# Side-chain replacements in a nanobody directed at Aeromicrobium ThiS

The starting design was a 119-residue nanobody (VHH) modelled against the thiamine biosynthesis protein ThiS from Aeromicrobium.

Target sequence: MTAGHISIVLDGTPTKVPAGSTLRETIARHIDRELDASSAPIDGGRLGVAVAVDGMVVPRGDWHDHLMVDGAAVDVVTATQGG

Starting binder sequence: QVKLEESGGGLVQAGRSLRLSCAASEHLDSFQAMGWFRQAPGKERESVAVINSEIGATSYADSVKGRFTISRDNAKKTLYLQMNSLKPEDTAVYYCAARSFGSDEYDSWGQGTQVTVSS

The two are predicted to dock like this:
Amino acid sequence: MTAGHISIVLDGTPTKVPAGSTLRETIARHIDRELDASSAPIDGGRLGVAVAVDGMVVPRGDWHDHLMVDGAAVDVVTATQGG
Amino acid sequence: QVKLEESGGGLVQAGRSLRLSCAASEHLDSFQAMGWFRQAPGKERESVAVINSEIGATSYADSVKGRFTISRDNAKKTLYLQMNSLKPEDTAVYYCAARSFGSDEYDSWGQGTQVTVSS
């Protein structure tokens, strides 16, 4: 299970992900949503989150080619208030 | 079953270079990612260099940045690791591995090739 993984800190929790994972796939797994190539939810709903890596916001359009690096701090912030 | 076979390991003096090859039984674009991993005696296997097939981007362990280069030859179905300025701490068994699309782990591994760097 852990062979080929790196360690990141996801919302403050040490988390193992496959080496070479993109931010898109990491976020998709974390929020339990399927995302398309543009990092939009396949189910058509709102995504509702913003993401920072090492304290810097990563725009959703860049998630698909942002590789996870060992030791990265990833923070997922709810961007939407429920009505 | 995907087959991966490493070659190019050996005994070399510190400061010298080696190039590792990994022959795959399938086209390299059939994998979500491929990479080189290594395991020194008494240590856990660690990521050395990875290439993500969707975007062609590479990632390296800090300990090898600037010295090692991962590359591919799709026509030969071969992944390479060029290792320059080798150090005794690079001594390990080096593994080639591939990650299937949709998998959350590296699910194909070679048998490994020994690299030993003497001072």

Every structure and effect reported here was computed rather than measured. Numbering is sequential along each chain and follows no antibody scheme, and residues belong to the binder unless assigned to the target.

CDR2 lay across two target loops: V50 contacted target A19 and G20, N52 hydrogen-bonded to the target G20 backbone, and N52, I55 and A57 gathered around target L67. In CDR3, R99 formed a salt bridge with target E25, D104 and E105 met target H5, and Y106 hydrogen-bonded to the target A19 backbone. Q32 of CDR1 also reached target E25, E54 of CDR2 paired with target R24, and framework residues F37 and W109 rested against target G4.

## 1. R99D and Y106R

The R99D/Y106R mutant was predicted to engage the target far less strongly than the starting design, which remained the running best. R99 had paired with target E25, and Y106 had lain against target G4, P18 and A19. The mutant could not be placed reliably. Reversing the charge beside a glutamate and exchanging an aromatic ring for a cation could each have contributed.

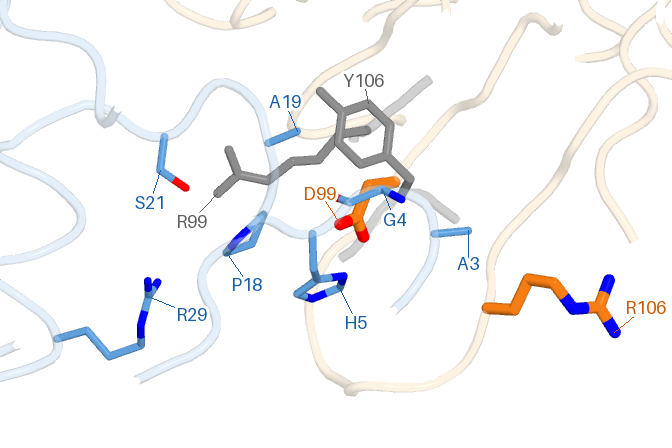
R99D and Y106R near target G4, P18, A19 and R29, with old side chains gray, new ones orange and target residues blue. These views use one predicted model apiece and draw its polar contacts as dashes; only those that persist from model to model count as bonds in the text.

## 2. A57K

The predicted effect of A57K was to strengthen binding. Alanine had touched only target L67. Lysine kept that contact and extended to target D65, forming a salt bridge with its carboxylate and a hydrogen bond to its backbone. A long aliphatic chain with a positive tip probably suited this pairing of a leucine and an acid, outweighing the loss of the salt bridge from E54 to target R24. This mutant became the running best.

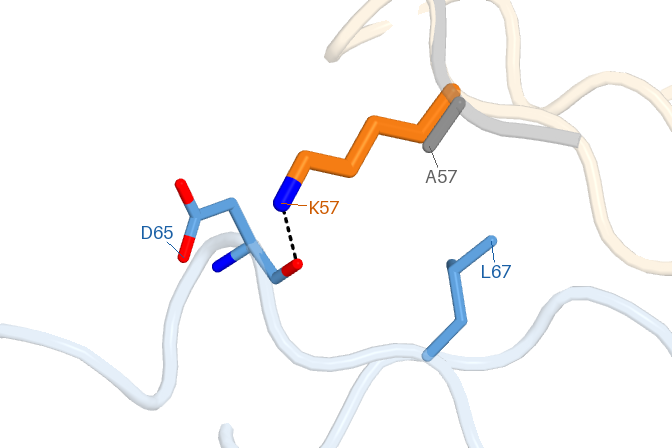
A57K beside target D65 and L67.

## 3. V50F and R99H

When V50F and R99H were made, the nanobody was predicted to bind far worse than the running best, and neither was kept. No dependable binding arrangement emerged. Phenylalanine may have been too bulky where valine had met target A19 and G20, while the shorter, mostly neutral histidine would be a poor substitute in the salt bridge to target E25.

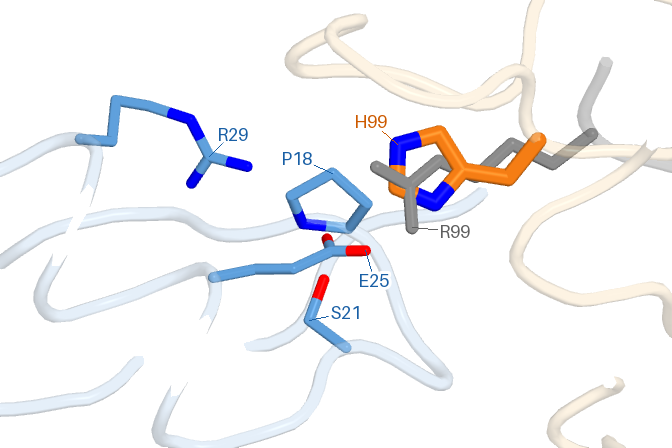
R99H with target P18, S21, E25 and R29.

## 4. K57Y and R99F

With K57Y and R99F in place, modelled binding was far weaker than for the running best, which stood. The two basic residues had formed salt bridges with target D65 and E25, respectively, and neutral aromatic rings could supply neither. That loss was a plausible cause, although the mutant's position was too uncertain to reveal its contacts.

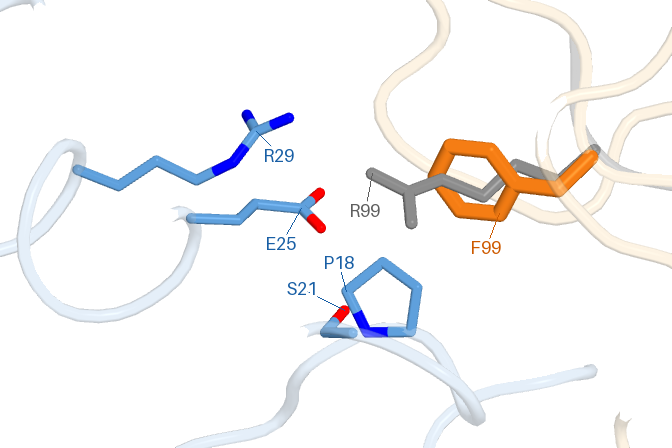
R99F, overlaid on the earlier design's pose, with target P18, S21, E25 and R29.

## 5. V50T and D104N

For the V50T/D104N mutant, the computed verdict was a greatly impaired binder, and the running best was unchanged. V50 had contacted target A19 and G20, and the D104 backbone had hydrogen-bonded to target H5. Both replacements roughly preserved shape, yet the complex could not be modelled with confidence. A hydroxyl may have been unwelcome at the valine's nonpolar contact, but the size of the loss was unexplained.

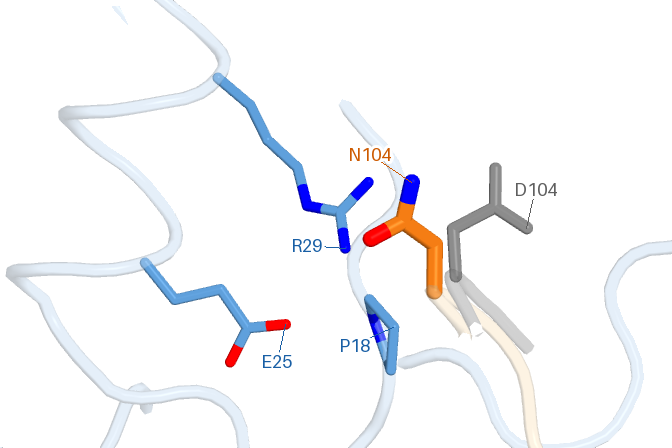
D104N, overlaid on the earlier design's pose, with target P18, E25 and R29.

## 6. K57R and S103N

Following K57R and S103N, affinity was expected to decrease, so the running best was retained. Arginine reproduced the lysine's interactions with target D65 and L67, and position 103 made no stable target contact with either side chain. The contacts therefore did not explain the decline.

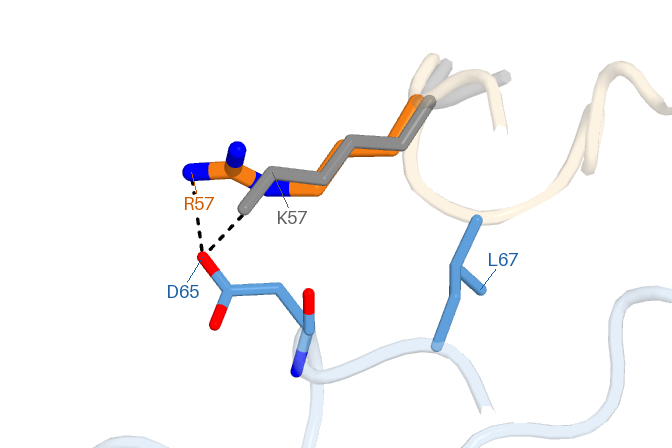
K57R beside target D65 and L67.

## 7. S53L and S59T

The S53L/S59T mutant was predicted to engage the target more strongly than the running best did. In CDR2, S59 had only grazed target L67, whereas threonine settled against it, plausibly through its extra methyl group. Position 53 had no persistent target contact before or after, although an indirect contribution could not be excluded. Both replacements joined A57K in the running best.

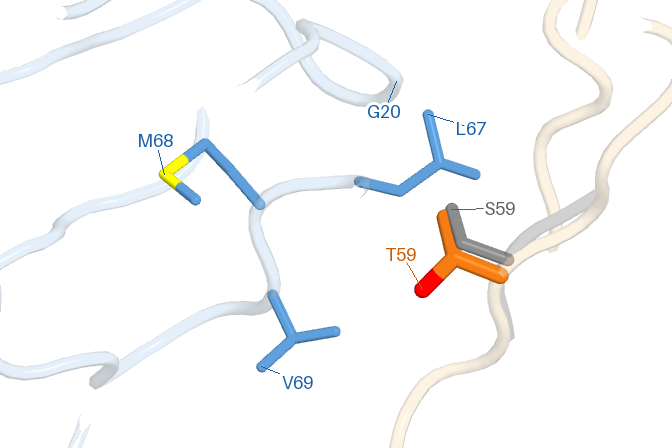
S59T with target G20, L67, M68 and V69.

## 8. V50M and N52S

What V50M and N52S did to predicted binding was weaken it greatly, and both were dropped. Methionine still touched target A19. Serine stayed against target L67 but lacked the asparagine's hydrogen bond to the target G20 backbone, perhaps because it was too short. Links gained from Q32 to target E25 and from E54 to target R24 did not compensate. The missing hydrogen bond, the larger residue at position 50, or both may have been responsible.

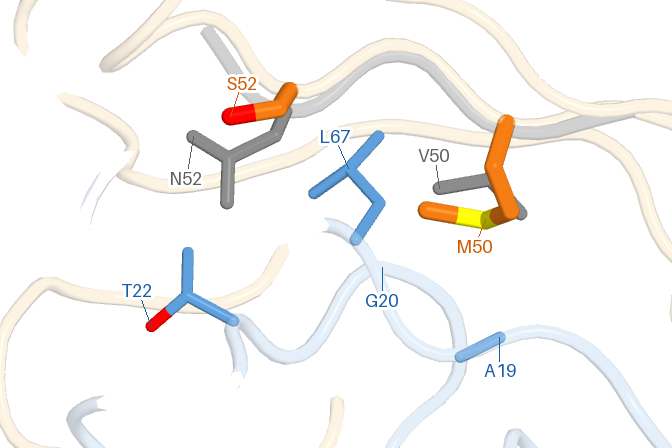
N52S and V50M with target A19, G20, T22 and L67.

## 9. N52K and R99L

Once N52K and R99L were made, the nanobody was expected to bind far worse than the running best, which was kept. The replacements removed the amide that had bonded to the target G20 backbone and the charge that had paired with target E25. Losing two polar anchors was a likely explanation, but there was no trustworthy model of the new interface.

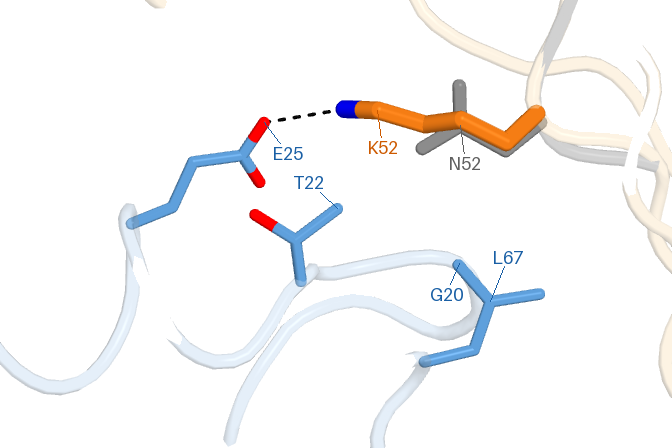
N52K with target G20, T22, E25 and L67.

## 10. D104G and Y106I

With D104G and Y106I in place, computed binding was far weaker than for the running best, and neither was carried forward. Isoleucine retained contact with target G4 but lost the tyrosine's packing and backbone hydrogen bond at target A19. Glycine gave up the hydrogen bond to target H5 and merely brushed target P18. I55 and K57 also parted from target L67, suggesting that the disturbance spread from CDR3 to CDR2.

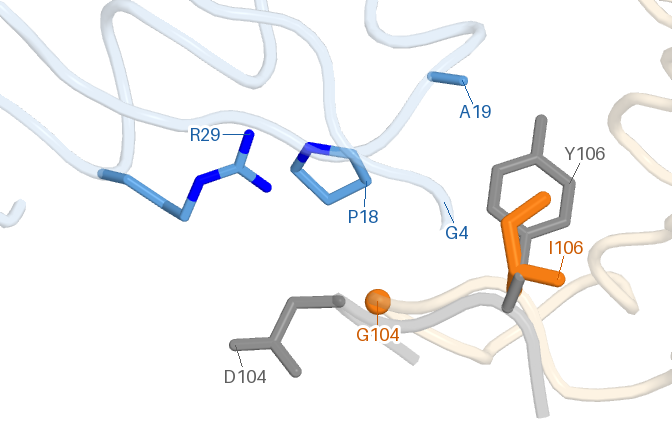
Y106I and D104G with target G4, P18, A19 and R29.

## 11. Y106W

The predicted verdict on Y106W was a severely impaired binder, leaving the running best as it was. Tryptophan touched target G4 and hydrogen-bonded to its backbone, but abandoned target A19. F37 also lost target A19, while N52 and K57 lost packing with target L67 and D65, respectively. New contacts from Q32, R45 and E54 did not offset this. The single replacement suggested that aromatic character was insufficient, and that tyrosine's shape and hydroxyl mattered.

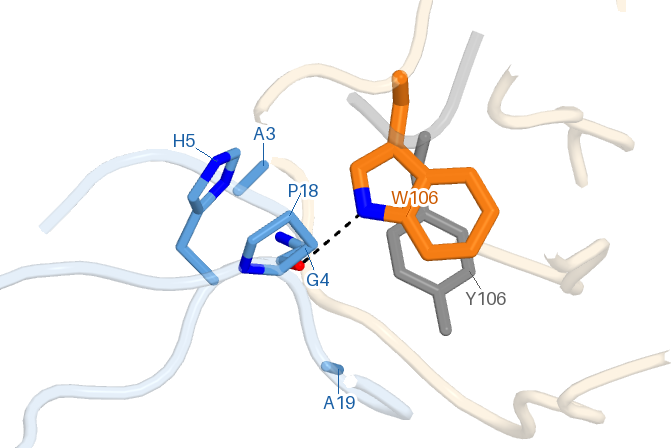
Y106W with target A3, G4, H5, P18 and A19.

## 12. I55A and D104G

After I55A and D104G, affinity was expected to stay about the same, and the running best was not replaced. Alanine kept contact with target D65 but not target L67, and glycine this time preserved the main-chain hydrogen bond to target H5. Elsewhere, V50 gained contact with target G20 and K57 lost its hydrogen bond to the target D65 backbone. The tolerance of D104G here pointed to Y106I as the likelier source of the loss in mutant 10.

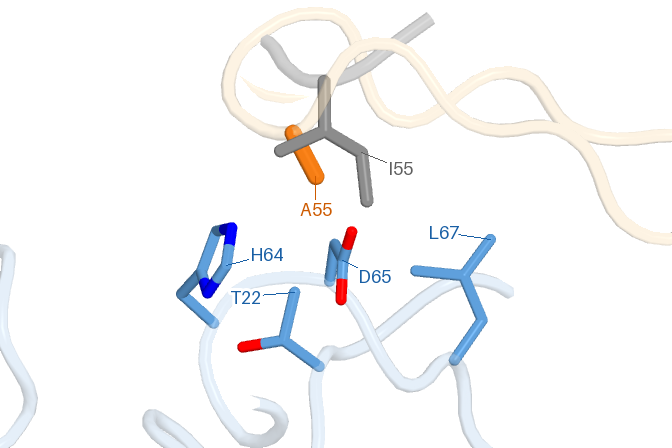
I55A with target T22, H64, D65 and L67.

## 13. K57A

The K57A mutant was predicted to engage the target less strongly than the running best did. Reverting to alanine preserved contact with target L67 but removed the salt bridge, hydrogen bond and packing at target D65. This mirrored mutant 2 and supported the value of reaching that aspartate. K57 was retained.

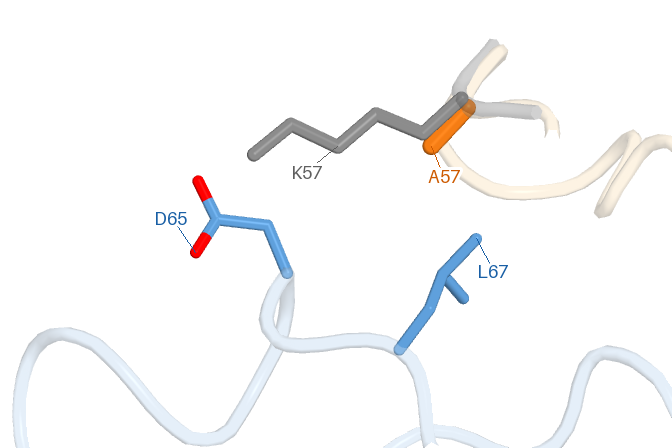
K57A beside target D65 and L67.

## 14. D104F and E105D

The modelled effect of D104F and E105D was to strengthen binding. Phenylalanine kept the main-chain hydrogen bond to target H5 and added packing against target H5, P18 and R29, whose rings and flat guanidinium group can all suit an aromatic partner. E105 had scarcely reached target H5, whereas the shorter aspartate hydrogen-bonded to it. Either gain could have contributed, and both replacements entered the running best.

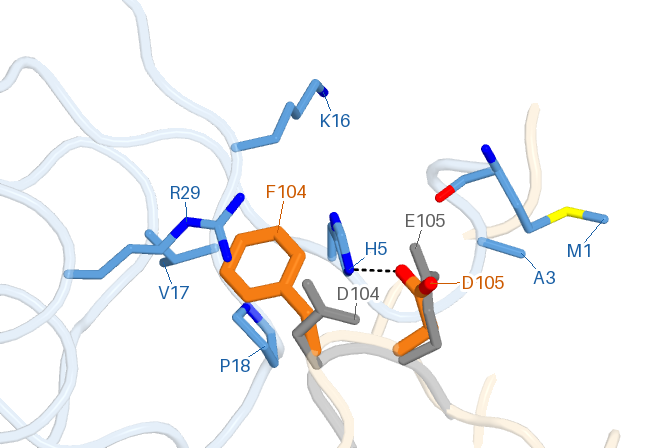
D104F and E105D with target H5, K16, V17, P18 and R29.

## 15. K57I and F104S

When K57I and F104S were made, the nanobody was predicted to bind far worse than the running best, which stood. Isoleucine still lay against target D65 and L67 but offered no salt bridge or hydrogen bond. Serine kept the main-chain bond to target H5 but lost the ring's packing with target H5, P18 and R29. The decline probably reflected losses in both loops.

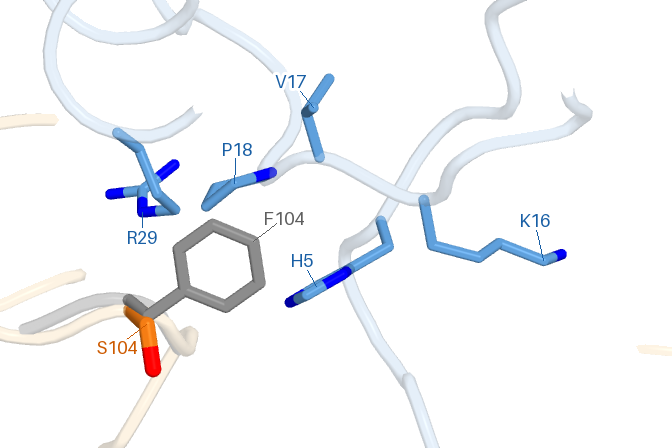
F104S with target H5, K16, V17, P18 and R29.

## 16. Q32D and F104Y

With Q32D and F104Y in place, predicted binding was weaker than for the running best, and neither was adopted. Aspartate lost the glutamine's hydrogen bond to target E25, whose like charge may have repelled it. Tyrosine covered the same target residues as phenylalanine, but the main-chain hydrogen bond to target H5 disappeared. The two effects could not be separated.

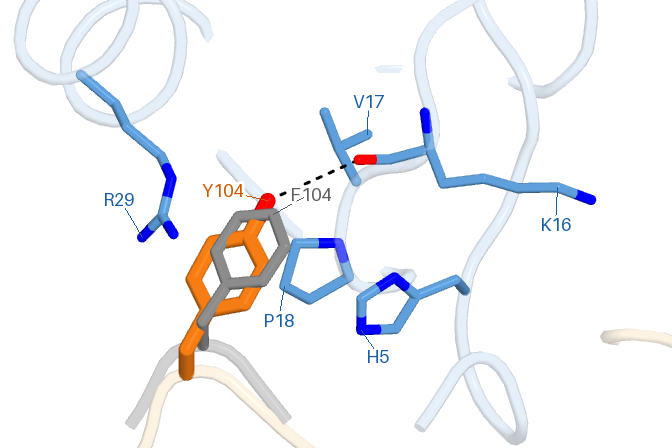
F104Y with target H5, K16, V17, P18 and R29.

## 17. Y106S

For Y106S, the computed verdict was a greatly impaired binder, and the running best was kept. Serine left target G4 and A19 and hydrogen-bonded to the target M1 backbone as the nanobody shifted. R99 traded target P18 and E25 for the target A19 backbone, F104 lost its hydrogen bond to target H5, and D105 picked up target A3 and R29. The tyrosine thus appeared to hold CDR3 in register.

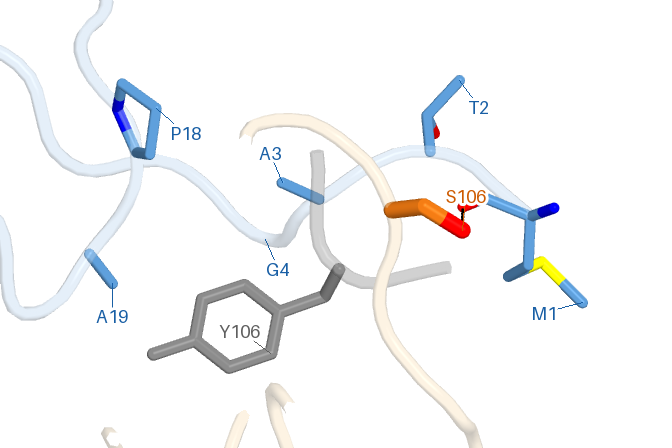
Y106S with target M1, A3, G4, P18 and A19.

## The final design and what the target favored

The best design overall was mutant 14, which carried S53L, A57K, S59T, D104F and E105D. It was predicted to bind far better than the starting design, and its interface was modelled with confidence.

Final binder sequence: QVKLEESGGGLVQAGRSLRLSCAASEHLDSFQAMGWFRQAPGKERESVAVINLEIGKTTYADSVKGRFTISRDNAKKTLYLQMNSLKPEDTAVYYCAARSFGSFDYDSWGQGTQVTVSS

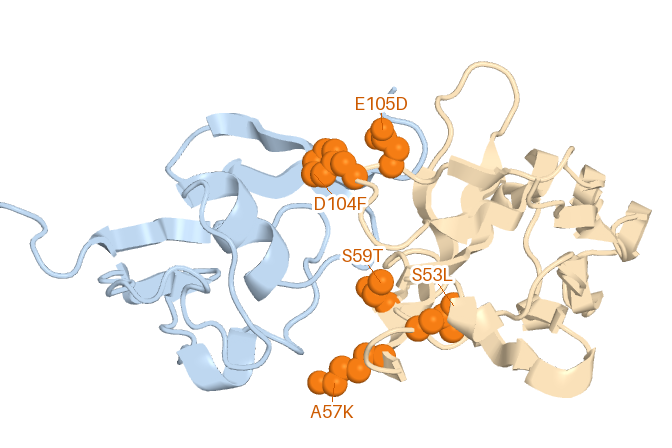
The whole final complex, with the target pale blue, the binder pale orange and side chains that differ from the start as orange spheres.

The clearest preferences came from single replacements. The predictions favored tyrosine at binder position 106, lying against target G4 and A19 and bonding to the latter's backbone, and lysine at 57, spanning target L67 and D65.

Evidence from paired replacements was less specific. It favored arginine at 99 and glutamine at 32 opposite target E25, asparagine at 52 for the target G20 backbone, and a compact, nonpolar valine at 50 beside target A19. Predicted gains came from phenylalanine at 104, against target H5, P18 and R29, together with aspartate at 105, and from threonine at 59, against target L67, together with leucine at 53. Framework F37 and W109 contacted the target's N-terminal segment but were never varied.

The predictions argued against smaller or bulkier substitutes for Y106, against removing the positive charges facing target E25 and D65, and against disturbing V50 and N52. They favored a binder that preserved its hydrogen bonds to the backbone of target A19 and G20 while adding complementary charge and packing on either side.